Client: The target is a branched-chain amino acid ABC transporter substrate-binding protein from Bacillales, possibly just one domain of it: MTVLEVDQIDGMGKSQDGRQLLFMISDHLDWEQEGEHLLVLQEKINAYLSFIESEQYADHYPDEPFHEFVIEIHFLHAPSGKCEEFLSVVGEQLQPFHISIAVGE

The starting antibody Fv is: VH: QVQLVQSGAEVKKPGSSVKVSCKASGGYFRRALISWVRQAPGQGLEWMGWIIAAYDAKNYAQKFQGRVIITADESSNTAYMELNSLKSEDTAVYYCAKRTERLRFIFFKLDTEFKEIWGQGTMVTVSS VL: DIVLTQTPLSLPVSLGDQASISCRSSQSLVDDDDDNLLHWYLQKPGQSPKLLIYKVSNRESGVPDRFSGSGSGTDFTLKISRVEAEDLGVYFCSQEDPNGIRTFGAGTKLELK

Predicted complex (target, then binder):
Amino acid sequence: MTVLEVDQIDGMGKSQDGRQLLFMISDHLDWEQEGEHLLVLQEKINAYLSFIESEQYADHYPDEPFHEFVIEIHFLHAPSGKCEEFLSVVGEQLQPFHISIAVGE
Amino acid sequence: QVQLVQSGAEVKKPGSSVKVSCKASGGYFRRALISWVRQAPGQGLEWMGWIIAAYDAKNYAQKFQGRVIITADESSNTAYMELNSLKSEDTAVYYCAKRTERLRFIFFKLDTEFKEIWGQGTMVTVSS
Amino acid sequence: DIVLTQTPLSLPVSLGDQASISCRSSQSLVDDDDDNLLHWYLQKPGQSPKLLIYKVSNRESGVPDRFSGSGSGTDFTLKISRVEAEDLGVYFCSQEDPNGIRTFGAGTKLELK
């Protein structure tokens, strides 16, 4: 239920208009080990991409096609400058696949 | 576990039509590339066409233009290939194949990997 | 219409041999991503084709590292460093153009001497 549980979705729900599938990552880690933290976050994002690719959400939302996906990350400790740069790259590179990254608050 | 399961073998008369189904279980279907390829007995592979269901985008090999109709049903994750005006030379095993791009970040860069699986094949025999 | 010419059409080997299969394209294979869209498939007896190598040199997941692909432009090669019994079958090269039009080579049968 946090970024350390790489194989688990911390939160999932539909947007208000029902067109988007929204995901949440709960990141409780501080930035003392920035490199290790970024690797953990990368693997968590990869797990969410795999979940979307395999359409595993159909177990919870049968017969509901989604074309847009949002991964929202909730940080306990404000993201470092390098984290912000990484998430900007993620957002840009995933855009053609209709997957976006957002920082929650 | 991702699988493609095709409909069973069919025996058809010349001039009739056949519709082969290809059901995907598990995995990404909507933006996947579904291709149809046939193989006559003892022969090589012959591409017939493809579809991407989410965009209703499709293309056919020139040889089959006007005789082949490829469709997809997103609600059942099933693609279909219909071949009309059958001739004896259409006797072949008909395969569907699903290709997806597997997305993952490696060293903080997006890496895309092809993942492609094939159905078991459907024998269509056209005999007079 | 892009024609792929495979040589040889039949390749008798002993287990443990190196094997090399050529695929030549009638036109240069280039896309916007700097990768040629040339792929290699193996069809074992009684089975569906399986993707081995995509975009010239990338092994599909689970493909042993004894398989390698190389080439560019019009000339492409699949190599098997040490042939094993499970490698026997027919190898096809395939290409796709920017509009998704695909063609296949005629195949190379890898078989025991």

Consultant: All structures and binding effects here, however plausible, are computed predictions rather than measurements.

Client: Numbering sequentially along each chain, what comes of changing HC glycine 26 to serine and HC phenylalanine 105 to glutamine?

Consultant: The pair is predicted to be damaging. HC Gly26 has no steady target contact, but HC Phe105, in CDR-H3, rests against the target's helical Gln42, Ile45, Leu49, Val90 and Leu94. Polar glutamine probably suits this largely hydrophobic patch poorly, though the variant has no reliable pose to show it.

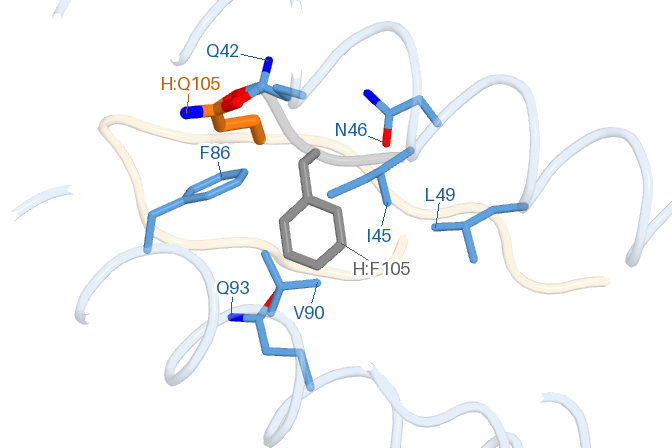
HC phenylalanine 105 to glutamine, old side chain gray and new orange, with target residues including Ile45, Leu49 and Val90 in blue. Only one of the repeated predictions is pictured each time, with dashes for its possible hydrogen bonds; the discussion ignores those that don't recur across predictions.

Client: What about HC tyrosine 28 to threonine with HC arginine 104 to serine?

Consultant: Predicted affinity decreases. HC Tyr28, in CDR-H1, lies against the target's loop residue Glu55, while HC Arg104 grazes target Asn46 and Leu49. Shorter side chains may not reach these partners, but the variant's placement is uncertain.

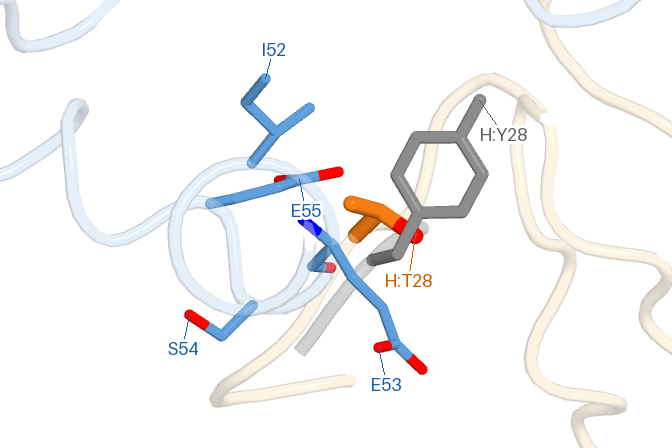
HC tyrosine 28 to threonine, beside target Glu53, Ser54 and Glu55.

Client: And HC tyrosine 28 to leucine with HC arginine 31 to glycine?

Consultant: This variant underperforms in silico. It gives up the ring beside target Glu55 and an arginine that brushes target Phe66, Phe69 and Phe97. Glycine could also loosen CDR-H1, although no dependable structure emerges.

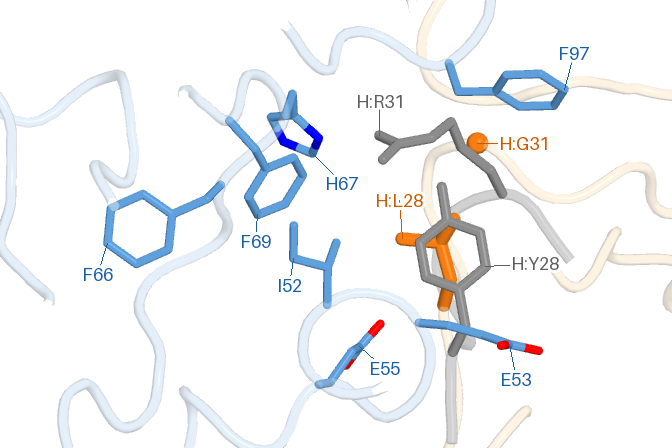
HC tyrosine 28 to leucine and arginine 31 to glycine, near target Glu55, Phe69 and Phe97.

Client: Suppose HC tyrosine 28 goes to arginine and HC arginine 31 to leucine.

Consultant: That is predicted to diminish binding, so the starting sequence remains the working design. Arginine would complement target Glu55 in charge, but leucine at HC 31 gives up a long hydrogen-bond donor near the target's phenylalanines. With the pose unresolved, the effects cannot be separated.

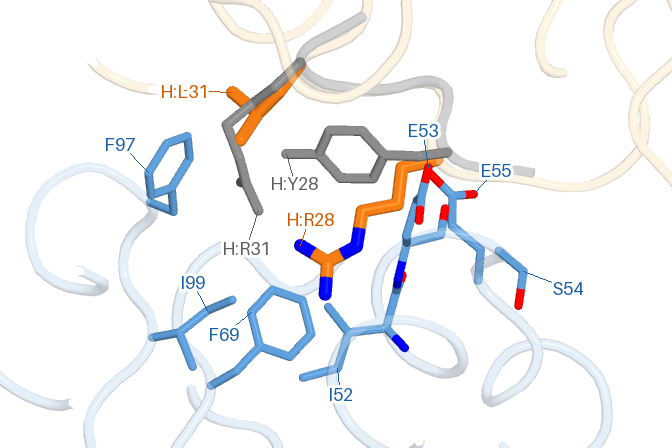
HC tyrosine 28 to arginine and arginine 31 to leucine, with target Glu55, Phe69 and Phe97.

Client: How does HC arginine 102 to lysine fare?

Consultant: It is predicted to be advantageous and enters the working design. The arginine leans on target Glu53, whereas lysine keeps the charge but only skims that residue. Meanwhile HC Arg31 gains a hydrogen bond to the backbone of target Phe97, so the benefit may come from neighboring loops settling differently.

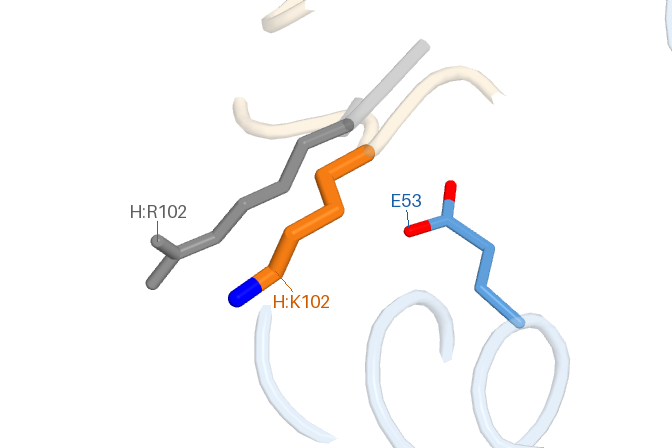
HC arginine 102 to lysine, next to target Glu53.

Client: What happens with HC phenylalanine 105 to valine and HC leucine 110 to tyrosine?

Consultant: Predicted affinity decreases sharply, and no convincing pose remains. Valine is hydrophobic but probably too short to cover the patch under HC Phe105. HC Leu110 sits against target Gln93 and Leu94, with a backbone hydrogen bond to Gln93, and a bulkier tyrosine might disturb that fit.

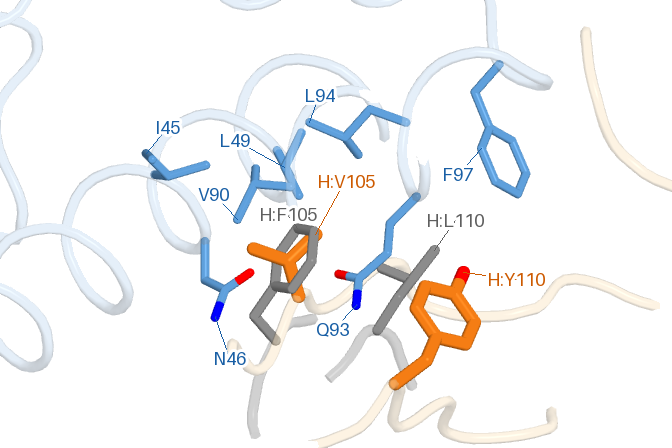
HC phenylalanine 105 to valine and leucine 110 to tyrosine, among target Leu49, Val90, Gln93 and Leu94.

Client: And HC phenylalanine 108 to leucine by itself?

Consultant: It is predicted to be severely damaging. The ring nestles against target Leu38, Leu39, Gln42 and Phe86, while the backbone hydrogen-bonds to Gln42. Branched leucine may fit awkwardly where a flat ring lies, but the model cannot place this variant with confidence.

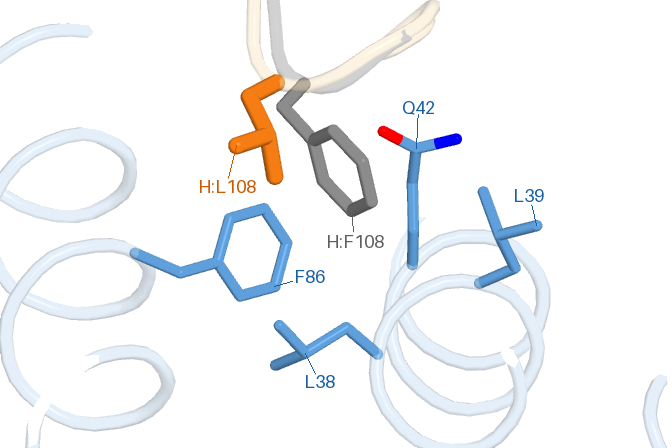
HC phenylalanine 108 to leucine, facing target Leu38, Leu39, Gln42 and Phe86.

Client: What of HC leucine 103 to arginine with HC leucine 110 to phenylalanine?

Consultant: Together they underperform badly in silico. HC Leu103 contacts target Glu53 and Phe97, and its backbone hydrogen-bonds to Glu53. Arginine brings charge to a partly nonpolar spot, while phenylalanine may crowd target Gln93 and Leu94. Lacking a trustworthy pose, either could be responsible.

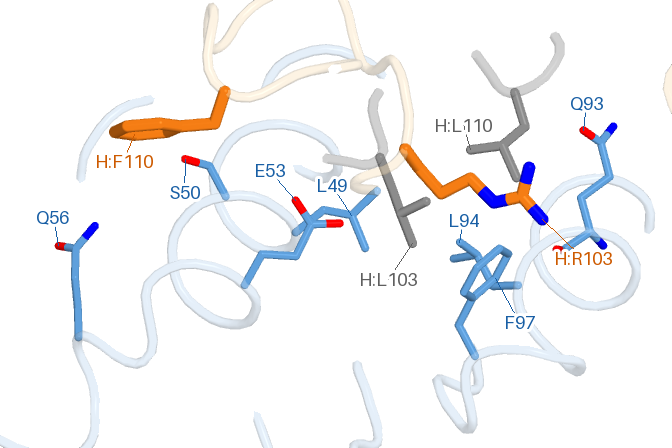
HC leucine 103 to arginine and leucine 110 to phenylalanine, near target Glu53, Gln93, Leu94 and Phe97.

Client: How about HC leucine 103 to threonine alone?

Consultant: That is predicted to diminish binding greatly, showing that this position is sensitive on its own. The binding geometry becomes unclear, but a polar hydroxyl and a branch close to the backbone plausibly suit the surface by target Phe97 poorly.

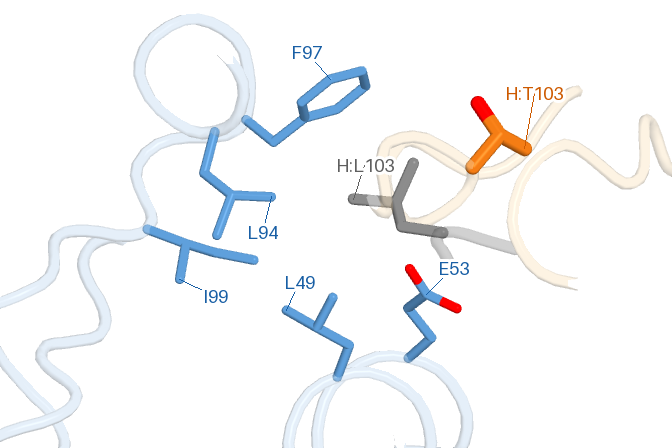
HC leucine 103 to threonine, with target Leu49, Glu53, Leu94 and Phe97.

Client: What does HC arginine 30 to asparagine do?

Consultant: Predicted affinity increases substantially, and the working design adopts it. The arginine rests on target Pro65, whereas asparagine only lightly meets Pro65 and His67. These contacts don't explain the gain. Perhaps a smaller, neutral residue lets CDR-H1 sit more comfortably beside this target loop.

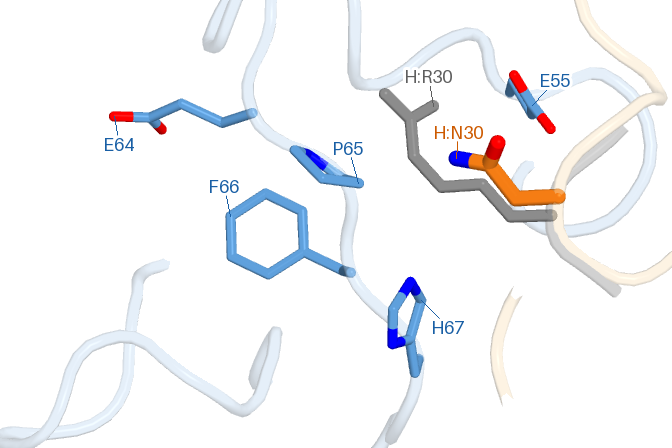
HC arginine 30 to asparagine, alongside target Pro65 and His67.

Client: And HC tyrosine 28 to arginine with HC isoleucine 106 to threonine?

Consultant: This combination outperforms the working design in silico, so both changes carry forward. HC Tyr28 by now only grazes target Glu53 and Glu55, whereas arginine lies against Glu55, plausibly helped by opposite charges. HC 106 stays marginal to target Gln42. In exchange, HC Phe105 loses contact with target Ile45, and both it and HC Phe107 lose backbone hydrogen bonds to Gln42. Neither change is isolated, but the earlier setback with HC Arg28 may reflect its partner, HC Leu31, or the different background.

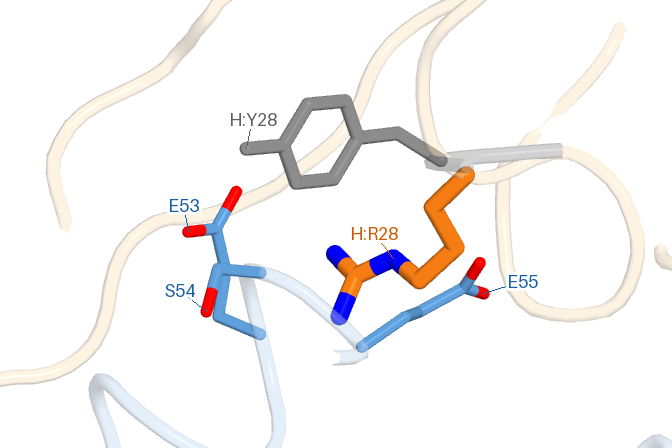
HC tyrosine 28 to arginine, by target Glu53, Ser54 and Glu55.

Client: What follows from HC alanine 54 to tyrosine and HC leucine 103 to phenylalanine?

Consultant: They are predicted to be highly damaging. HC Ala54, in CDR-H2, sits against target His67 and hydrogen-bonds to it through the backbone, while HC Leu103 meets target Phe97. Aromatic rings could overfill either site, though no well-defined complex is available to confirm that.

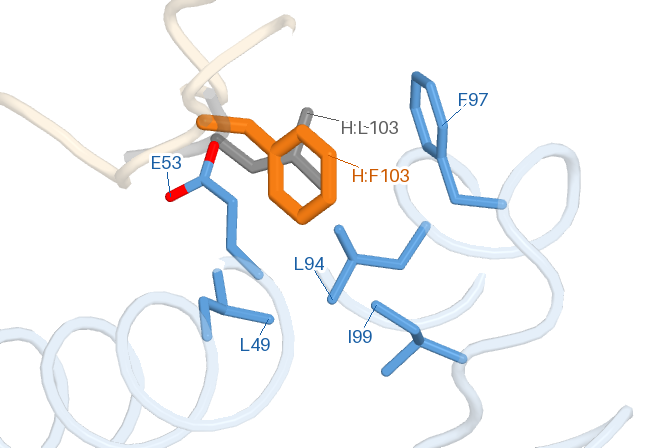
HC leucine 103 to phenylalanine, amid target Leu49, Leu94 and Phe97.

Client: How do HC arginine 31 to lysine and HC phenylalanine 105 to lysine turn out?

Consultant: Predicted affinity decreases steeply, leaving the pose in doubt. HC Arg31 lies on target Phe69 and hydrogen-bonds to the Phe97 backbone, which lysine may not reproduce without the flat guanidinium group. At HC 105, lysine would put a charge against target Leu49, Val90 and Leu94, where burying it is likely costly.

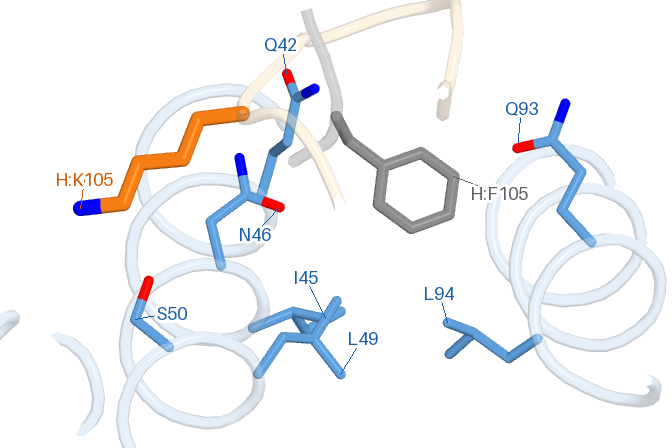
HC phenylalanine 105 to lysine, near target Gln42, Leu49 and Leu94.

Client: And HC leucine 103 to proline with HC phenylalanine 108 to glycine?

Consultant: The pair is predicted to boost binding and joins the working design. Where HC Leu103 touches only target Phe97, proline also meets Leu49, Glu53 and Leu94, and may stiffen the loop. HC Gly108 gives up the ring's packing but keeps the backbone hydrogen bond to target Gln42, and HC Phe105 and Phe107 regain theirs. HC Thr112 picks up target Phe97 as HC Glu101 leaves it, and HC Leu110 loses its hydrogen bond to target Gln93 and its contact with Leu94.

Since leucine at HC 108 is predicted to be damaging, glycine may permit a backbone shape that leucine cannot, or proline may compensate for the missing ring. Neither can take sole credit.

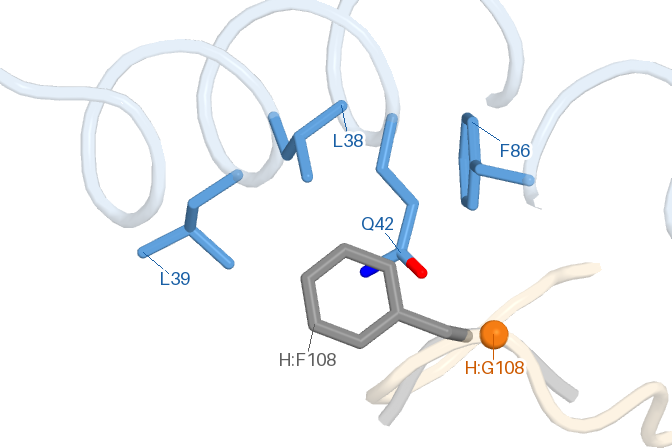
HC phenylalanine 108 to glycine, opposite target Leu38, Leu39, Gln42 and Phe86.

Client: Which design is best overall?

Consultant: This last one, which far outperforms the start in silico and has a confidently modelled interface. It carries HC Arg28, Asn30, Lys102, Pro103, Thr106 and Gly108, with the LC unchanged: VH: QVQLVQSGAEVKKPGSSVKVSCKASGGRFNRALISWVRQAPGQGLEWMGWIIAAYDAKNYAQKFQGRVIITADESSNTAYMELNSLKSEDTAVYYCAKRTEKPRFTFGKLDTEFKEIWGQGTMVTVSS VL: DIVLTQTPLSLPVSLGDQASISCRSSQSLVDDDDDNLLHWYLQKPGQSPKLLIYKVSNRESGVPDRFSGSGSGTDFTLKISRVEAEDLGVYFCSQEDPNGIRTFGAGTKLELK

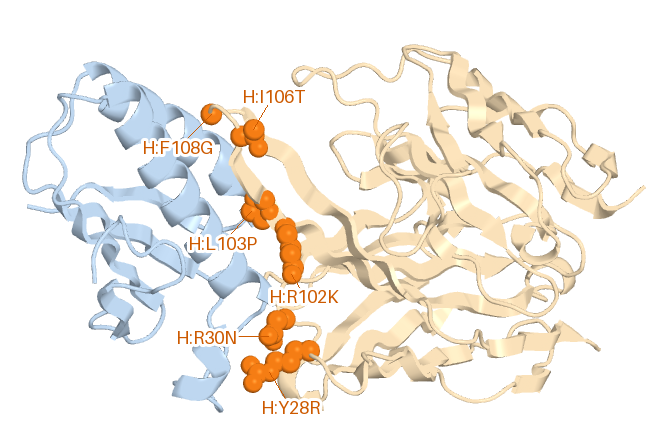
The final complex, with the target pale blue, the binder pale orange and side chains that differ from the start as orange spheres.

Client: So what does this target want from a binder?

Consultant: The predictions favor an HC-led interface, with nonpolar CDR-H3 side chains against the target's helices: phenylalanine at HC 105 on Leu49, Val90 and Leu94, compact proline at HC 103 by Phe97, and leucine at HC 110 on Gln93. The backbone of HC 105, 107 and 108 hydrogen-bonds to target Gln42, and the ring at HC 108 is dispensable, at least with glycine there and proline at HC 103.

Around that core, they favor basic residues facing target glutamates: HC Arg28 at Glu55, HC Lys102 at Glu53, and salt bridges from HC Arg31 to Glu53 and HC Arg104 to Glu43. HC 30 does better with neutral asparagine, while HC Ala54, Tyr55 and Glu74 hold target His67.

They disfavor threonine at HC 103 and leucine at HC 108. On the weaker evidence of paired changes, they also argue against replacing HC Phe105 or Arg31, putting arginine at HC 103, or adding aromatic bulk at HC 54, 103 or 110.